# Designing a nanobody against an actinomycete 8-oxo-dGTP diphosphatase

This site on 8-oxo-dGTP diphosphatase from Actinomycetes posed a problem of mixed chemistry: acidic, basic and greasy side chains lay close together. Burying a charge costs favorable interactions with water, so a binder had to compensate for the charges it covered while fitting the nonpolar surface between them. All structures and outcomes here were computed predictions, not laboratory measurements.

Target: MYRWHAPPPRLDIRRLRPRATRVWEAPLVSPIKQFEVVGAVIVADGLVLCAQRGPMGSLAGMWEFPGGKIEPGETPRAALEREISEELRCVVSVRDQVATTRHEYPFGIVTLTTFYCDLLDGTPTLTEHAEVRWLPPGELRGLDWAPADIPAVEKISADLVA

Starting nanobody: EVQLQESGGGLVQAGGSLRLSCAASGRTFSIDVMGWFRQAPGKEREFVAEIEWSDGSTYYADSVKGRFTISRDNAKNTVYLQMNSLKPEDTAVYYCAAAARFGRLKFYWGQGTQVTVSS

Numbering runs sequentially along each chain, without an antibody scheme. Every swap was made in the binder and compared with the current lead, initially the starting nanobody.

## Step 1: A99P/R104Y

With A99P/R104Y in the binder, predicted affinity fell sharply. In the binder's CDR3 loop, Ala99 had touched target Phe107, while Arg104 had formed salt bridges with target Glu64 and Asp149 and hydrogen bonds to the backbone of Phe65 and Gly67. The variant could not be placed reliably. Tyrosine lacks the positive charge, and proline constrains a loop, so either could have been responsible.

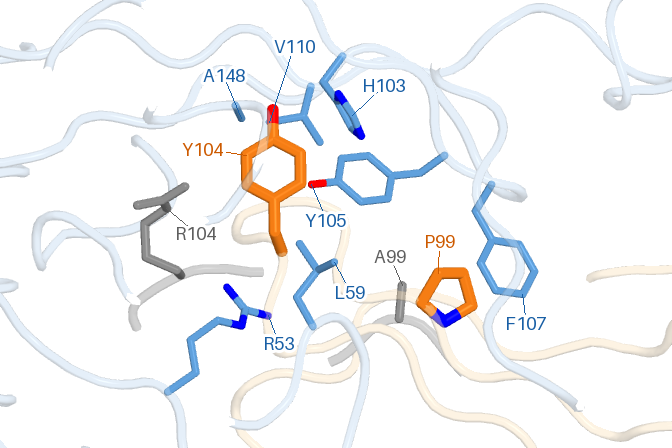
A99P/R104Y laid onto the earlier pose near target Arg53, Tyr105 and Phe107, with old side chains gray, new ones orange and target residues blue. Throughout, dashed lines are the polar contacts of just the one model drawn; the text counts only contacts that most of the models share.

## Step 2: D32F/M34W

The D32F/M34W variant roughly matched the current lead in predicted affinity and was not kept. In CDR1, Phe32 still touched target Phe35 but traded aspartate's salt bridge with target Lys69 for packing. Position 34 only grazed target Phe107 with either side chain. The pose shifted and binder Glu50 paired with target Lys33, perhaps offsetting the loss.

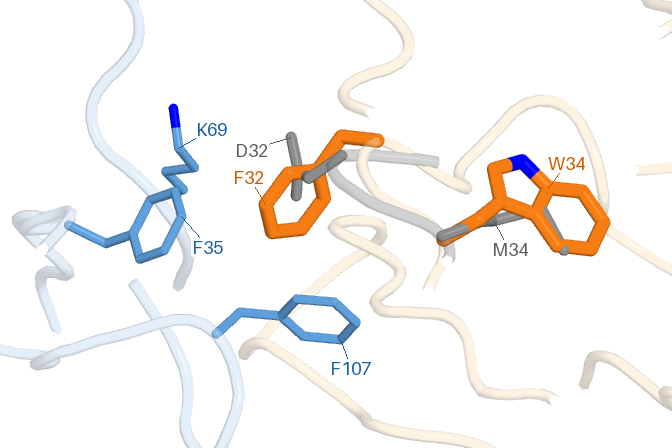
D32F/M34W with target Phe35, Lys69 and Phe107.

## Step 3: R104Q

The binder bearing R104Q was predicted to stick far worse than the current lead, and no dependable pose emerged. This swap isolated position 104. Glutamine can donate hydrogen bonds but is shorter and neutral, suggesting that target Glu64 and Asp149 needed arginine's charge and reach.

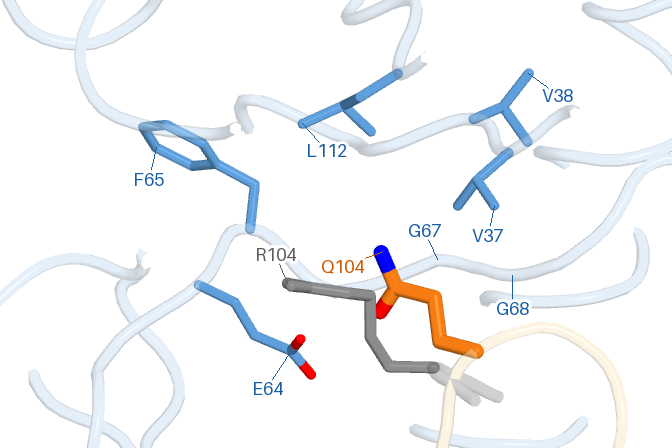
R104Q with target Glu64, Phe65, Gly67 and Leu112.

## Step 4: R101W/F102I

R101W/F102I greatly reinforced the modelled interaction and became the current lead. Binder Arg101 had paired with target Glu71, but sat close to the like charge of Lys69. Trp101 instead lay against target Val37, Gly68 and Lys69, while Ile102 kept phenylalanine's contact with target Glu128.

Replacing repulsion with a broad, neutral ring plausibly outweighed the lost salt bridge, although neither swap was tested separately. Elsewhere, binder Asp32 gained a salt bridge to target Lys33, and binder Arg27 lost its own to Glu128.

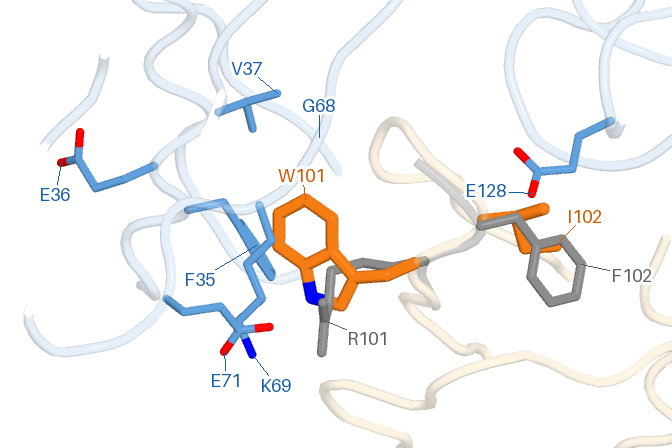
R101W/F102I with target Val37, Gly68, Lys69, Glu71 and Glu128.

## Step 5: I102M

When I102M went in, predicted affinity held, and the lead stayed unchanged. Methionine only brushed target Glu128, where isoleucine had rested more fully, so that contact probably contributed little.

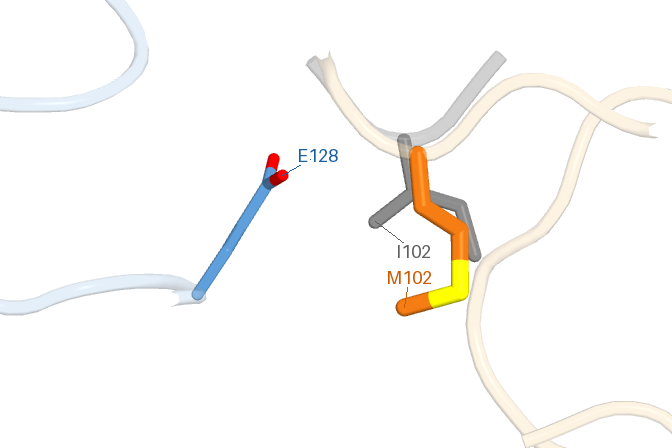
I102M beside target Glu128.

## Step 6: L105I/Y108P

The L105I/Y108P variant had much lower predicted affinity than the current lead. In CDR3, Leu105 had rested against target Phe35, and Tyr108 against target Met56 and Gly57. The binder adopted a different pose, with Ile105 skimming target Gly54 and Glu128 and Pro108 making no consistent contact. Proline removed both a ring surface and a backbone NH, but the pair's effects could not be separated.

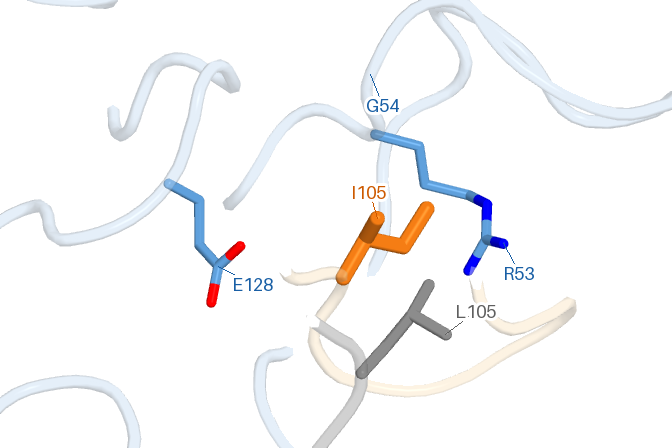
L105I near target Arg53, Gly54 and Glu128, with the old binder laid onto the new pose.

## Step 7: Y108W

The binder bearing Y108W was expected to stick about as well as the current lead, which stayed. Tryptophan covered target Met56 and Gly57 as tyrosine had, despite a shifted pose in which target Lys33 exchanged binder Asp32 for Glu50 as a partner. A large aromatic face apparently sufficed without tyrosine's hydroxyl.

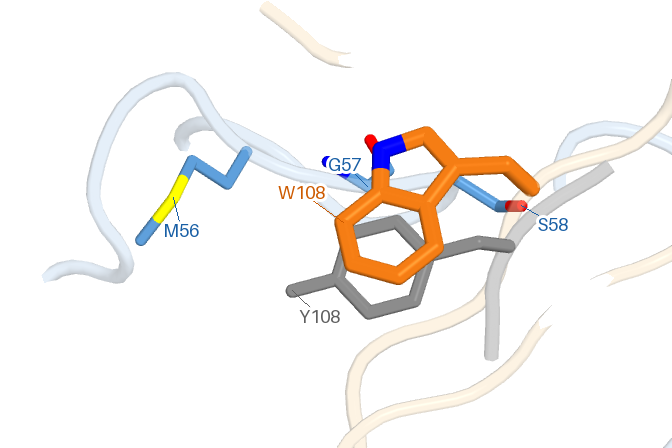
Y108W with target Met56, Gly57 and Ser58.

## Step 8: L105M

L105M severely undermined the modelled interaction. Met105 still touched target Phe35, and its backbone gained a hydrogen bond to target Arg53. However, the pose shifted, and binder Gln3, Val33 and Ala99 lost contact with target Met56, Lys33 and Phe35, respectively. The longer, unbranched chain may have seated the loop differently, making shape as important as greasiness.

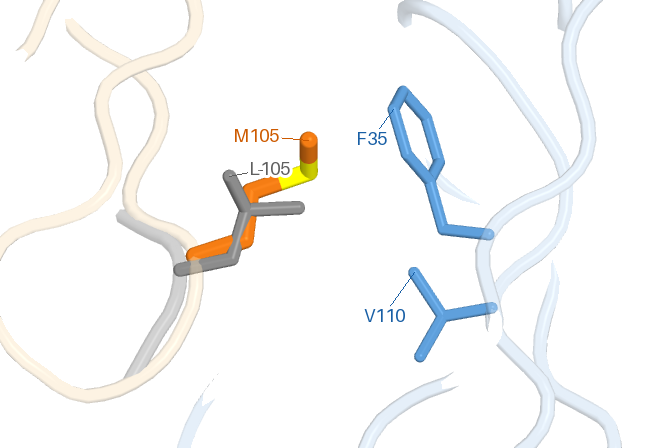
L105M with target Phe35 and Val110.

## Step 9: G35R

With G35R in the binder, predicted affinity rose, giving a new lead. Gly35, at the end of CDR1, had hardly reached target Phe107. Arginine lay against that residue and hydrogen-bonded to its backbone, probably filling unused space while satisfying a polar group. Binder Glu1 also gained a hydrogen bond to the backbone of target Met56, though binder Glu50 lost contact with target Phe107.

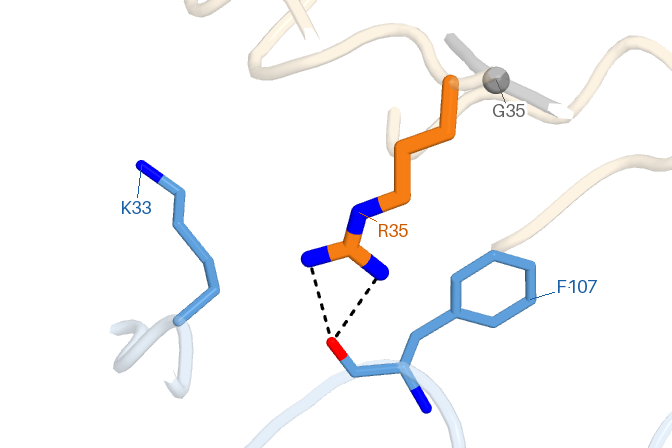
G35R with target Lys33 and Phe107.

## Step 10: A99L/Y108T

The A99L/Y108T variant dropped far below the current lead in predicted affinity. Leu99 kept alanine's contact with target Phe35 and also reached target Phe107. Thr108, however, lost target Met56 and only grazed Gly57, and binder Glu1 left Met56 as the pose shifted. Crowding at 99, lost coverage at 108, or both could explain the drop.

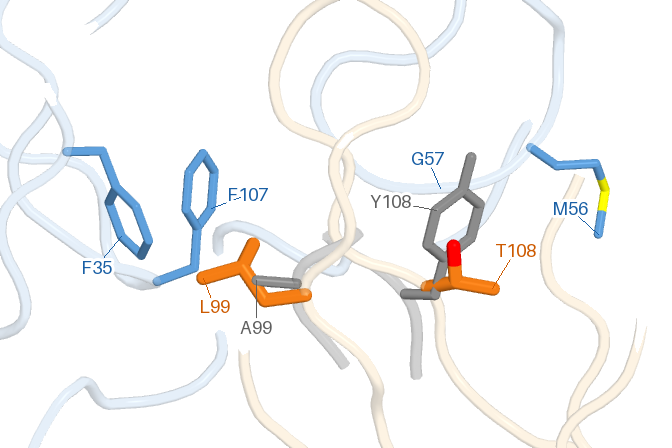
A99L/Y108T with target Phe35, Met56, Gly57 and Phe107.

## Step 11: L105F

The binder bearing L105F was predicted to stick much worse than the current lead and had no trustworthy placement. Leu105 had been touching target Phe35 and, by now, hydrogen-bonding to target Arg53 through its backbone. A rigid ring was probably too bulky there, another sign that hydrophobicity alone was insufficient.

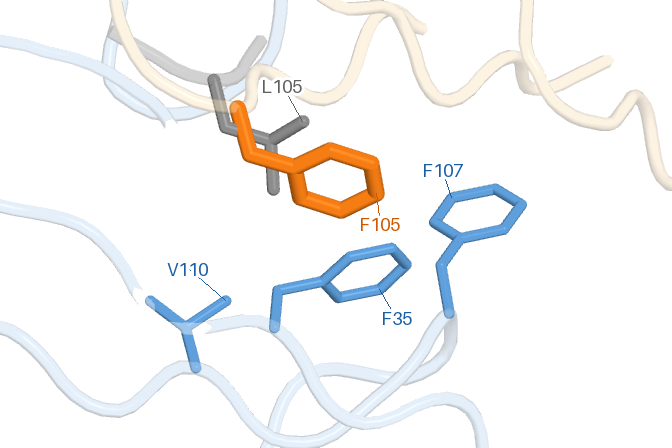
L105F with target Phe35, Phe107 and Val110.

## Step 12: R104F/F107Y

R104F/F107Y badly weakened the modelled interaction, leaving the pose uncertain. Binder Phe107 had touched target Phe35, Ser58 and Phe107, with backbone hydrogen bonding to Ser58. Phe104 could not reproduce arginine's salt bridge to target Asp149. Given step 3, losing arginine was a sufficient explanation, so the effect of Tyr107 remained unknown.

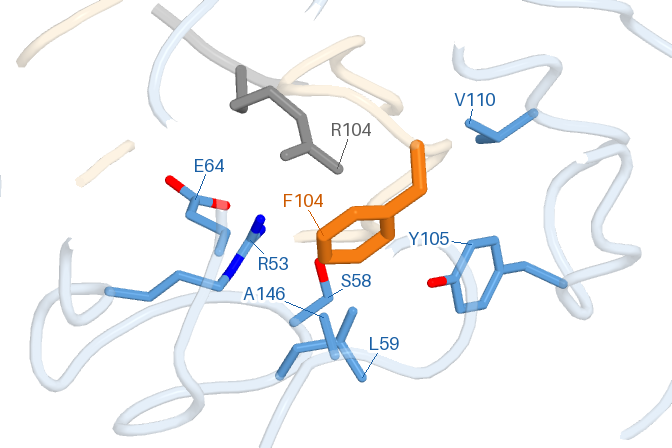
R104F laid onto the earlier pose near target Arg53, Ser58 and Glu64.

## Step 13: D32L/R35K

When D32L/R35K went in, predicted affinity fell steeply and no convincing complex formed. Leucine could not replace binder Asp32's salt bridge with target Lys33. Lysine kept position 35 positive but lacked the flat, hydrogen-bonding head of the arginine that had engaged target Phe107. Neither swap could be blamed alone, especially as step 2 had tolerated losing Asp32.

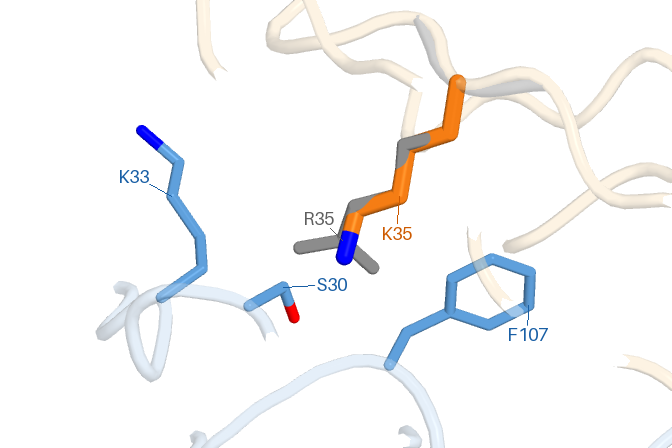
R35K laid onto the earlier pose near target Ser30, Lys33 and Phe107.

## Step 14: K106M/Y108H

The K106M/Y108H variant showed a large decrease in predicted affinity relative to the current lead. In CDR3, Met106 preserved lysine's contact with target Arg53. His108 kept target Gly57 but lost Met56, and the pose shifted. The smaller, more polar ring may have covered that loop poorly, though the methionine could also have contributed.

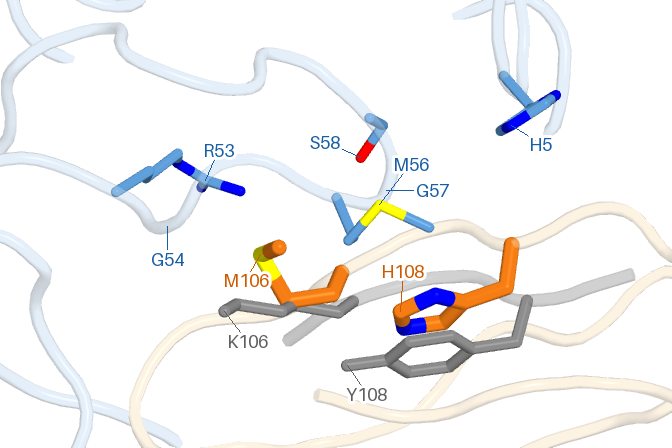
K106M/Y108H with target Arg53, Met56 and Gly57.

## Step 15: L105I/K106S

The binder bearing L105I/K106S was predicted to stick better than the current lead and replaced it. Ile105 retained leucine's contact with target Phe35 and its backbone hydrogen bond to target Arg53. Ser106 scarcely touched Arg53, while binder Tyr59 gained contact with target Ser30.

Removing a lysine beside an arginine may have helped, but step 14 had done that too, and neither swap was isolated. Isoleucine's acceptance here cast suspicion on Pro108 in step 6.

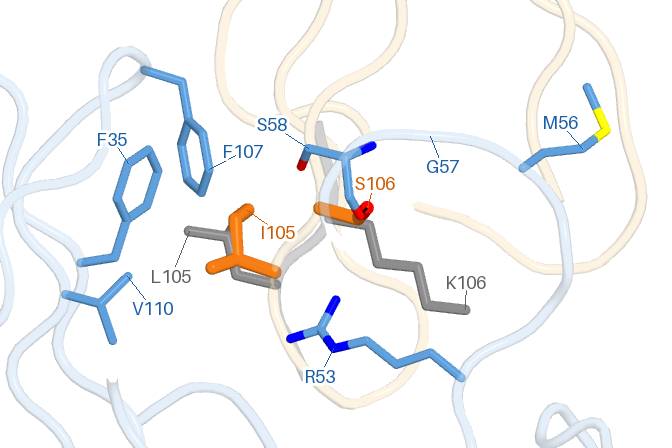
L105I/K106S with target Phe35, Arg53 and Val110.

## Step 16: R35M/E50V

R35M/E50V undermined the modelled interaction and was not kept. Binder Arg35 had been touching target Trp4 and hydrogen-bonding to the backbone of target Phe107. Met35 offered only nonpolar contact with that phenylalanine. In CDR2, Val50 lost glutamate's faint contact with target Pro31. The missing hydrogen bond seemed the likelier cause, although the swaps came together.

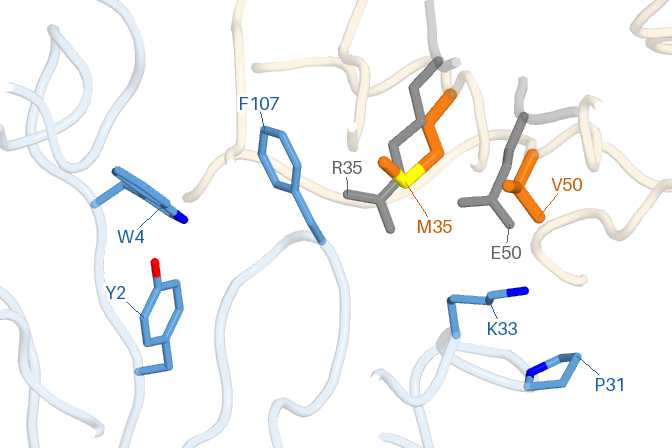
R35M/E50V with target Trp4, Pro31 and Phe107.

## The final design and what the predictions favored

The overall best came from step 15 and carried G35R/R101W/F102I/L105I/K106S. It had a confidently modelled interface and far better predicted binding than the start.

Final nanobody: EVQLQESGGGLVQAGGSLRLSCAASGRTFSIDVMRWFRQAPGKEREFVAEIEWSDGSTYYADSVKGRFTISRDNAKNTVYLQMNSLKPEDTAVYYCAAAAWIGRISFYWGQGTQVTVSS

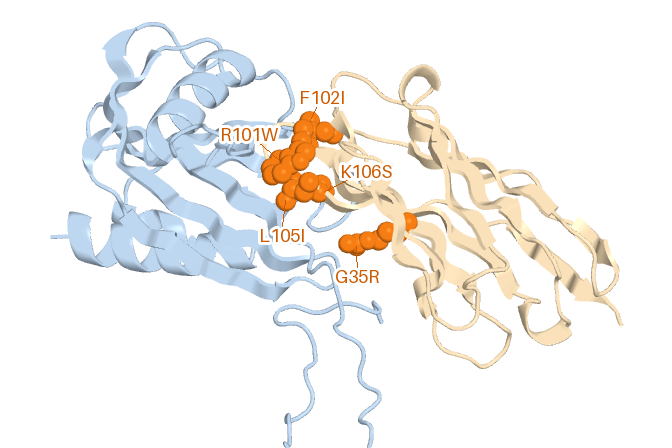
The whole final complex, with the target pale blue, the binder pale orange and side chains that differ from the start as orange spheres.

Above all, the predictions favored arginine at binder position 104, reaching target Glu64, Asp149 and the nearby backbone. Every neutral replacement left the pose uncertain. They also favored arginine at 35, bonding to the backbone of target Phe107, and designs with tryptophan at 101, over target Val37, Gly68 and Lys69.

Position 105 suited a branched aliphatic, leucine or isoleucine, against target Phe35. Position 108 suited a large aromatic, tyrosine or tryptophan, across target Met56 and Gly57. Position 102 was forgiving, and serine sufficed at 106.

The predictions argued against methionine or phenylalanine at 105 and against removing Arg104. More tentatively, because the evidence came from paired swaps, they disfavored smaller residues or proline at 108, anything but alanine tried at 99, and positive charges crowded against target Lys69 or Arg53 without an acidic partner.